Reading a nanobody interface on a putative excisionase, one mutation at a time

The residue to watch on this target is an aspartate, an acidic side chain on an exposed helix with greasy neighbours on either side. A binder that settles here has to satisfy a negative charge and cover oily surface at the same time. The target is a putative excisionase from Blastococcus, and the binder is a nanobody, a single antibody domain that makes contact mainly through three loops, CDR1, CDR2 and CDR3.

Target sequence: MGDPQPLREVSVVDRLLLTPEEAAEVLRVGRTTVYALMKSGELRPVHIGRSCRISQAELDRYVRRLEASSSRPQPSPDAA

Starting nanobody: QVQLQESGGGLVQPGGSLRLSCAASGRTDSTDPMSWFRQAPGKEREFVAVAFAALDLRFYADSVQGRFTVSRDDAKNTVYLQMNSLKPEDTAVYYCAIVEQPYPNTVDVYWGQGTQVTVSA

Modelled complex:
Amino acid sequence: MGDPQPLREVSVVDRLLLTPEEAAEVLRVGRTTVYALMKSGELRPVHIGRSCRISQAELDRYVRRLEASSSRPQPSPDAA
Amino acid sequence: QVQLQESGGGLVQPGGSLRLSCAASGRTDSTDPMSWFRQAPGKEREFVAVAFAALDLRFYADSVQGRFTVSRDDAKNTVYLQMNSLKPEDTAVYYCAIVEQPYPNTVDVYWGQGTQVTVSA
Repeated sequence: MGDPQPLREVSVVDRLLLTPEEAAEVLRVGRTTVYALMKSGELRPVHIGRSCRISQAELDRYVRRLEASSSRPQPSPDAA
Repeated sequence: QVQLQESGGGLVQPGGSLRLSCAASGRTDSTDPMSWFRQAPGKEREFVAVAFAALDLRFYADSVQGRFTVSRDDAKNTVYLQMNSLKPEDTAVYYCAIVEQPYPNTVDVYWGQGTQVTVSA
């Protein structure tokens, strides 16, 4: 029954903690998809007061989990 | 404790190039995203670029798209920023950053000390 701890105060968070809209741009998906991923728990947001953000670290973790869950051998990281 | 050290800044003419480096030490996972930010005098710190490890994803601010390239050498725990076609408006202190999220709702941000880039005729 613990409440989430408040986010530790940081001085500048632009694009370090992305809005759902910015995360959609990075992932190249629709905004609705990002909100669905947050609802499902697949993207774990952070809350700063009433604002909802997604850290760069969480975006990376999500994509790496997608790579790991593939049923085929993973391609090498994009070398292009 | 993560520590970040930028280097490679300097004075350059418009149209010139510079390459910045940021070496990380401490408890940095070599797969953490590494970012560049900059702050011009009298302005807010603004995002420049991020290098994700996953899928080799790179993301840039619109103002630098096509001129700057971010890359990483995970064996050296280092991120680089290649800056080409530099303009006077690129003049700023450039900072490296890493975000860690060890738990839900817990975000730690680490900043370097910054390196000065000056673009002037």

Both chains are numbered straight along the sequences shown, not by an antibody scheme. Every structure here is a computer prediction, and every outcome is a computed judgement of the predicted interface; nothing has been measured.

The aspartate is D60 of the target. Around it lie the target's V26, Q56, L59, V63 and R64, with E67 further along the helix. In the starting model, the binder's CDR2 covers this patch: F52 packs against V26, Q56, L59 and D60, while A53 and A54 hydrogen-bond to D60 through their backbones. CDR3 reaches the target's L17, V46, H47 and S55, and framework residues F37 and W111 rest on its L16. Each round below changes the best design so far, called the parent.

Round 1 makes the mutation L55→F in CDR2, and the design ranks about level with the parent, which stays in place. L55 packs on the target's V63 and E67 and gives E67 a backbone hydrogen bond. F55 keeps the packing but drops that bond. One greasy side chain replaces another, which may be why so little changes.

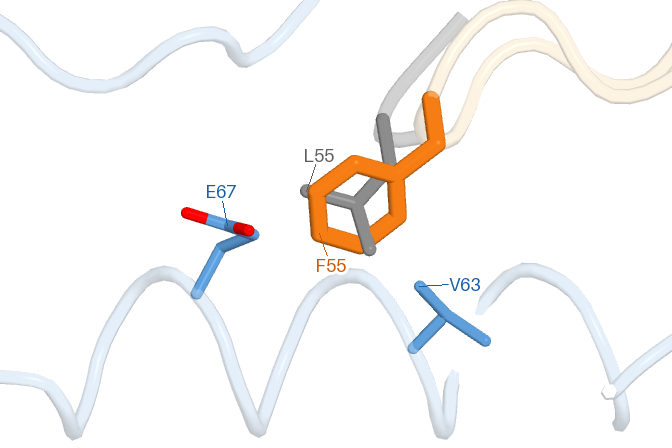
The L55→F mutation beside target residues V63 and E67, with the old side chain in gray, the new one in orange and the target in blue. In every panel, a dashed line is a polar contact in that particular model; the discussion ignores those that don't recur across predictions.

Round 2 tests F52→P, also in CDR2, and predicted affinity hardly moves; the parent is kept. F52 lies across V26, Q56, L59 and D60, whereas P52 only grazes Q56 and D60. The whole pose shifts, bringing V50 onto the target's L16 and L55 onto V26, and these new contacts may offset the lost aromatic surface.

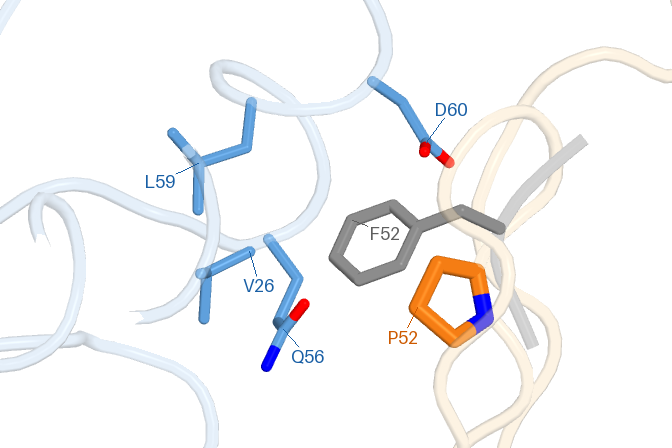
The F52→P mutation near target residues V26, Q56, L59 and D60.

Round 3 introduces L55→I, and the modelled interaction gets stronger, so this design becomes the parent. The contacts don't explain it: L55 packs on V63 and E67, while I55 makes only slight contact with E67.

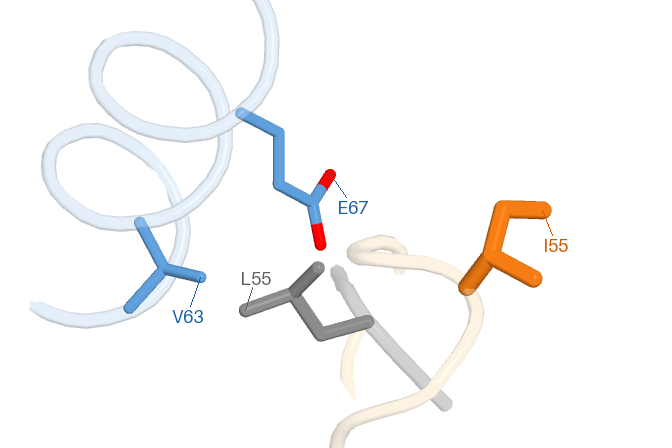
The L55→I mutation beside target residues V63 and E67.

Round 4 changes L57→R, near the end of CDR2, and the result ranks far better; it is the new parent. L57 packs on V63. R57 points to another part of the target, where its side chain hydrogen-bonds to the backbone of E25 and packs on R28, despite the two positive charges lying close together. I55 now also reaches V26. A long, polar side chain probably suits this edge better than a short greasy one.

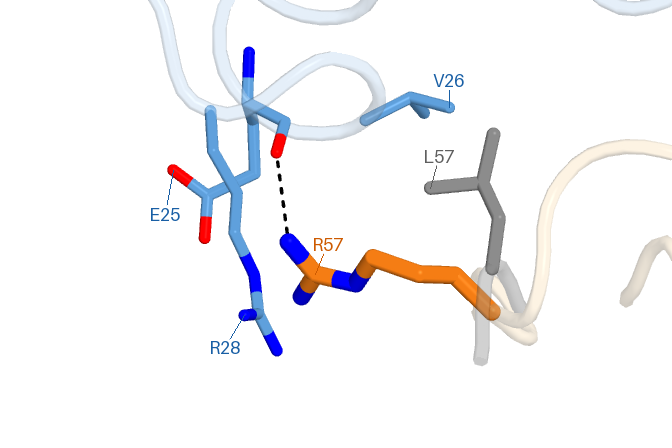
The L57→R mutation near target residues E25, V26 and R28.

Round 5 combines F52→Y/I55→T in CDR2 with V107→F in CDR3, and it ranks far worse, so the parent stays. Y52 keeps the contacts of F52, and F107 adds I48 to the L17 and V46 already covered. I55, however, packs on V26, L59, D60 and V63 and bonds to D60 through its backbone, while T55 keeps only V63. That loss of greasy contact is a likely factor, though the three changes can't be separated.

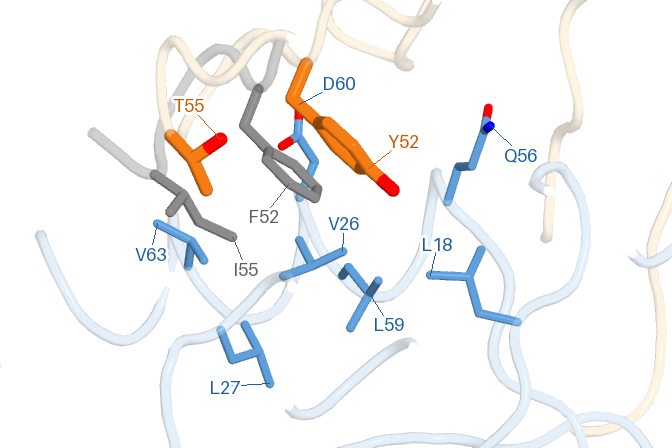
The F52→Y and I55→T mutations near target residues L18, V26, L27, Q56, L59, D60 and V63.

Round 6 makes I55→F on its own, and predicted affinity falls sharply; the parent is unchanged. F55 packs on V63 and E67 but gives up V26, L59 and D60, along with the backbone bond to D60. R57 also loses its bond to E25. The larger ring perhaps doesn't fit where isoleucine does.

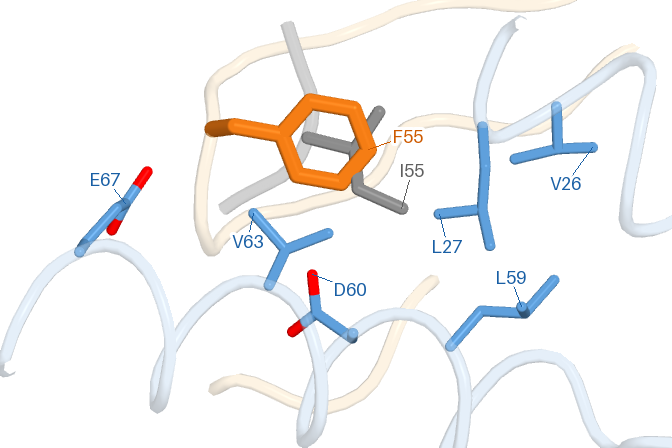
The I55→F mutation near target residues V26, L27, L59, D60, V63 and E67.

Round 7 joins A53→W/I55→L/R57→Y, all in CDR2, and the modelled interaction is much weaker; the parent holds. W53 keeps the backbone bond to D60 that A53 makes. L55 keeps that bond too, but no longer packs on L59 or D60. Y57 packs on V26 and R28 without the bond to E25. The loss of arginine's polar contact may contribute, but the mutations arrive together.

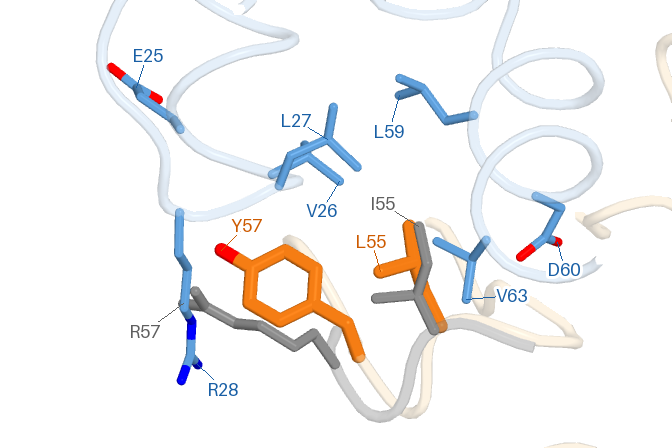
The I55→L and R57→Y mutations near target residues E25, V26, L27, R28, L59, D60 and V63.

Round 8 places a charge at the same spot with I55→R, and the design ranks far worse than the parent, which is retained. The prediction doesn't settle on a trustworthy placement, so there are no new contacts to read. A charged side chain is probably a poor replacement for isoleucine beside V26, L59 and V63.

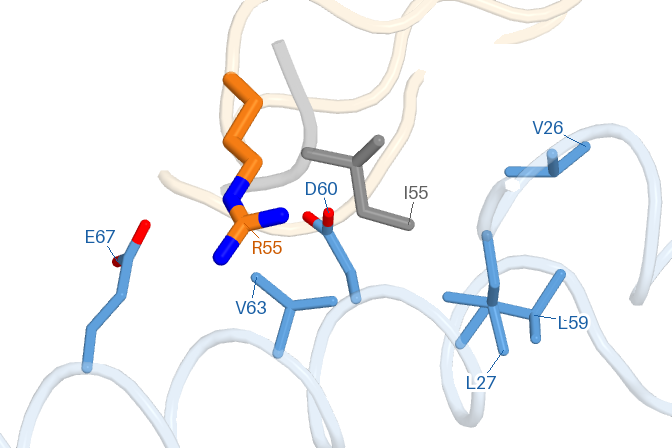
The I55→R mutation near target residues V26, L27, L59, D60, V63 and E67.

Round 9 moves to CDR3 with Q101→R, and predicted affinity drops steeply; the parent remains. Q101 bonds to R44 through its backbone, and its side chain bonds to the backbone of R44 and to S55. R101 keeps a bond to the backbone of R44 and gains a salt bridge with E58, but loses S55. The neutral side chain may simply suit S55 better.

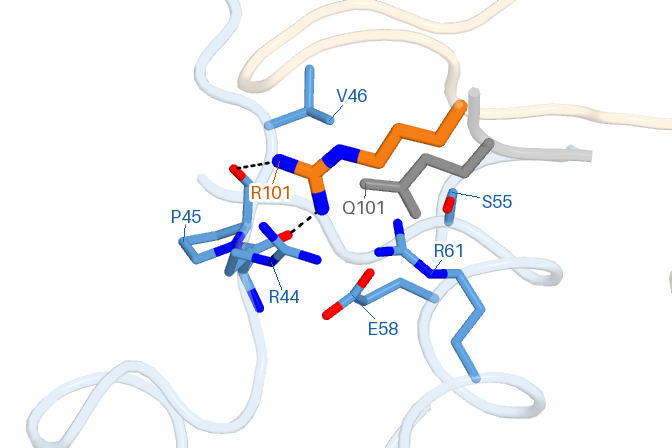
The Q101→R mutation near target residues R44, P45, V46, S55, E58 and R61.

Round 10 swaps F59→D in CDR2, and the ranking is essentially unchanged, so the parent is kept. F59 packs on L18, E22, E25 and V26; D59 only grazes R15. Meanwhile the binder's framework residues F37 and R45 pick up V12, which may make up for the lost aromatic contact.

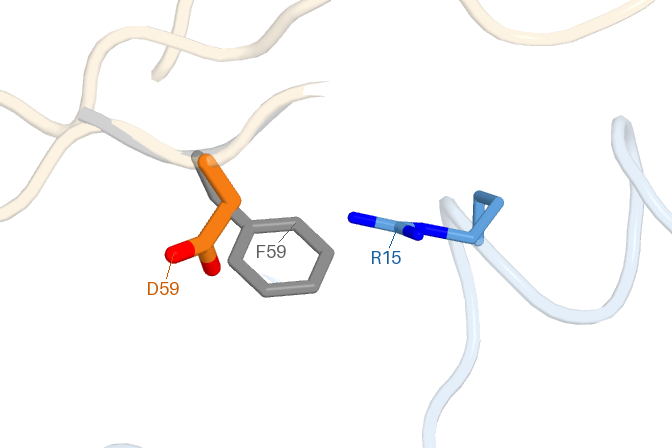
The F59→D mutation near target residue R15.

Round 11 brings I55→L in CDR2 together with Y103→D/P104→A in CDR3, and it ranks worse; the parent stands. L55 again loses its packing on L59 and D60. Y103 and D103 both touch R44 only lightly, and A104 gives up the packing of P104 on R44 for faint contact with R44 and P45. Leucine's looser fit could play a part, but the set doesn't isolate it.

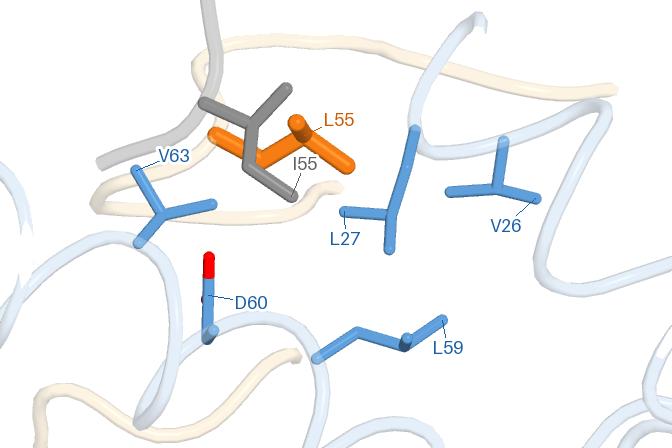
The I55→L mutation near target residues V26, L27, L59, D60 and V63.

Round 12 combines A53→R in CDR2 with V99→L/D108→R in CDR3, and the modelled interaction gets far weaker, leaving the parent in place. R53 keeps the backbone bond to D60. V99 packs on Q56, while L99 turns to V13, L16, L17 and S55. Position 108 has no steady contact before or after. Elsewhere, R57 loses its bond to E25 and V107 its packing on L17. These contacts don't show which mutation matters.

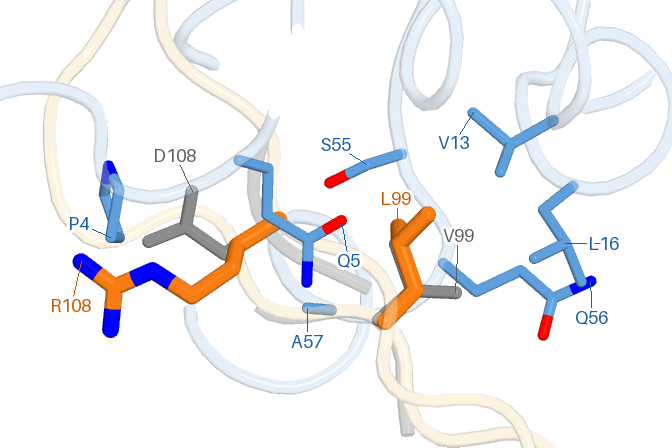
The V99→L and D108→R mutations near target residues P4, Q5, V13, L16, S55, Q56 and A57.

Round 13 joins D32→Y in CDR1 with Y103→K/P104→A in CDR3, and predicted affinity rises; this design becomes the parent. Position 32 grazes D60 before and after, and position 103 likewise grazes R44. A104 loosens the grip of P104 on R44, and R57 loses its bond to E25. Taking the acidic D32 away from the acidic D60 may help, but the contacts don't settle it, and no single mutation earns the credit.

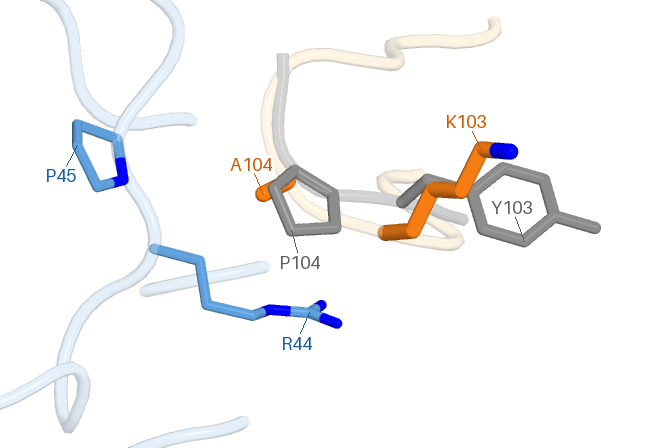
The Y103→K and P104→A mutations near target residues R44 and P45.

Round 14 mixes Y32→K in CDR1 with F52→S/F59→Y in CDR2, and the design ranks worse; the parent is retained. K32 has no steady contact. S52 hydrogen-bonds to Q56 but loses the packing of F52 on V26, L59 and D60. Y59 swaps the contacts of F59 for packing and a hydrogen bond on R15, and the pose shifts. Serine is probably too small to cover the greasy patch, though its share of the result is unclear.

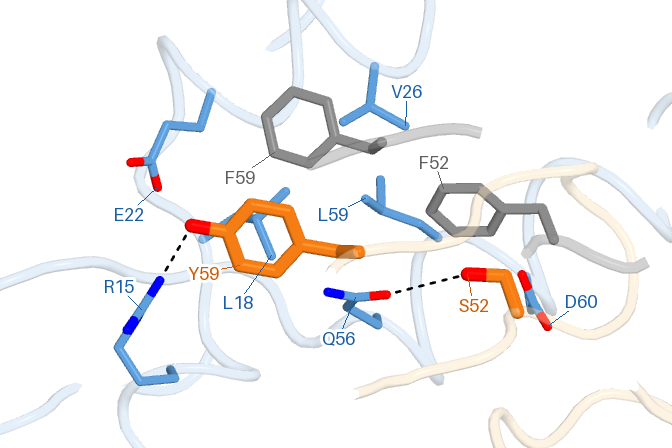
The F52→S and F59→Y mutations near target residues R15, L18, E22, V26, Q56, L59 and D60.

Round 15 combines F52→L/I55→V in CDR2 with A104→P in CDR3, restoring the earlier proline, and the modelled interaction weakens; the parent stays. L52 keeps V26 and D60 but loses Q56 and L59. V55 packs on V63 and E67 instead of V26, L59 and D60, and its backbone bond to D60 goes. P104 only grazes R44. Smaller side chains at 52 and 55 perhaps cover less surface, but the trio can't be untangled.

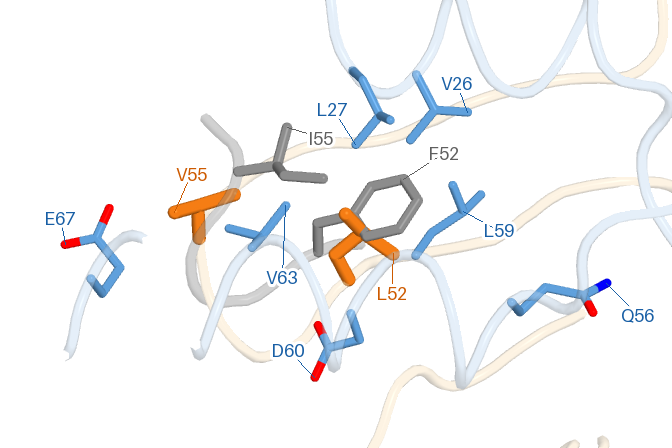
The F52→L and I55→V mutations near target residues V26, L27, Q56, L59, D60, V63 and E67.

Round 16 changes F52→N alone, and predicted affinity falls, so the parent is unchanged. N52 hydrogen-bonds to D60 and packs on it, but leaves V26, Q56 and L59. The pose shifts, and R57 loses its packing on R28. A polar side chain can answer the aspartate, yet it is likely a poor cover for the oily residues beside it.

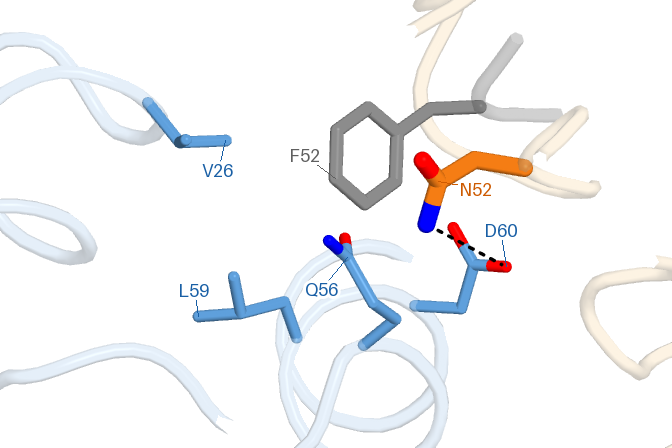
The F52→N mutation near target residues V26, Q56, L59 and D60.

Round 17 sets T31→R in CDR1 beside Q101→R/P102→W in CDR3, and it ranks far worse than the parent, which is kept. R31 retains the backbone bond of T31 to R64 and also packs on R64. R101 only grazes A57, giving up R44 and S55, and W102 has no steady contact where P102 grazed R44. Losing glutamine's polar contacts is a plausible cause, though not an isolated one.

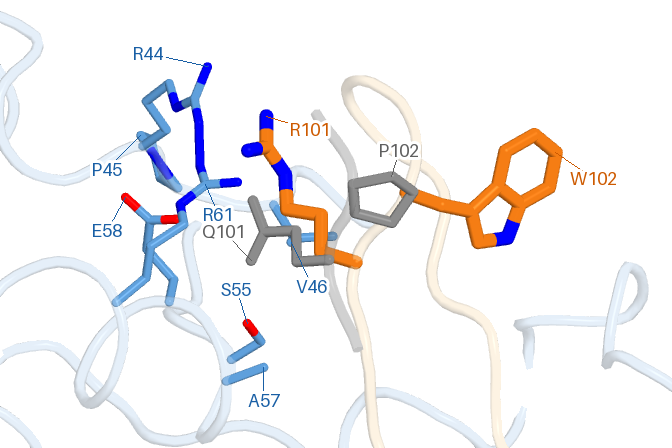
The Q101→R and P102→W mutations near target residues R44, P45, V46, S55, A57, E58 and R61.

The best design overall is therefore the one from round 13, which carries D32→Y, L55→I, L57→R, Y103→K and P104→A. It ranks far better than the starting nanobody by prediction; whether it binds in reality is unknown.

Final nanobody: QVQLQESGGGLVQPGGSLRLSCAASGRTDSTYPMSWFRQAPGKEREFVAVAFAAIDRRFYADSVQGRFTVSRDDAKNTVYLQMNSLKPEDTAVYYCAIVEQPKANTVDVYWGQGTQVTVSA

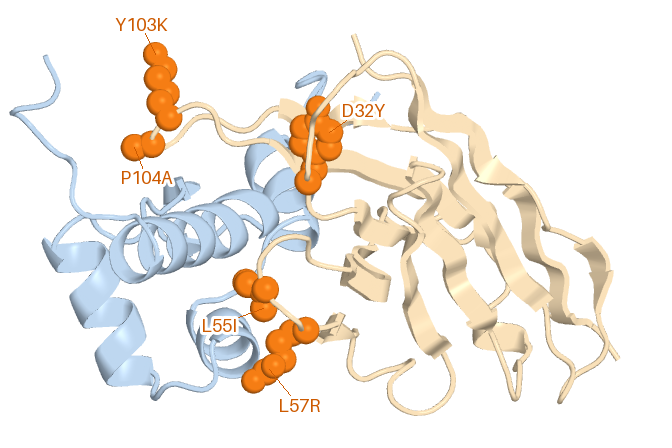
The whole final complex, with the target in pale blue, the binder in pale orange and the side chains that differ from the start as orange spheres.

What the predictions favor is a CDR2 that covers the greasy surface around the target's D60 while its backbone bonds to the aspartate. At position 55 they favor isoleucine: phenylalanine and arginine each rank far worse when tested alone against it, and the sets containing leucine, valine or threonine also fall. At position 52 a broad aromatic looks the safest choice. Asparagine alone ranks worse, as do sets with serine or leucine, although proline ties in the original background. Tyrosine remains unclear, because it appears only alongside other changes.

At position 57 arginine is strongly favored over leucine, but its bond to E25 can't be the whole story, since the final model lacks it. At position 101, near R44 and S55, a neutral, polar glutamine is preferred, and arginine is best avoided even though it can reach E58. Position 59 seems more tolerant, as aspartate there ranks level with phenylalanine. The final model also relies on F37 and W111 against L16, V107 against L17 and V46, N105 at P45 and H47, and a salt bridge from the binder's E44 to the target's R15. The gain at positions 32, 103 and 104 belongs to the three together. Large residues at 53 appear only in sets that rank far worse, so they deserve caution rather than a firm rule.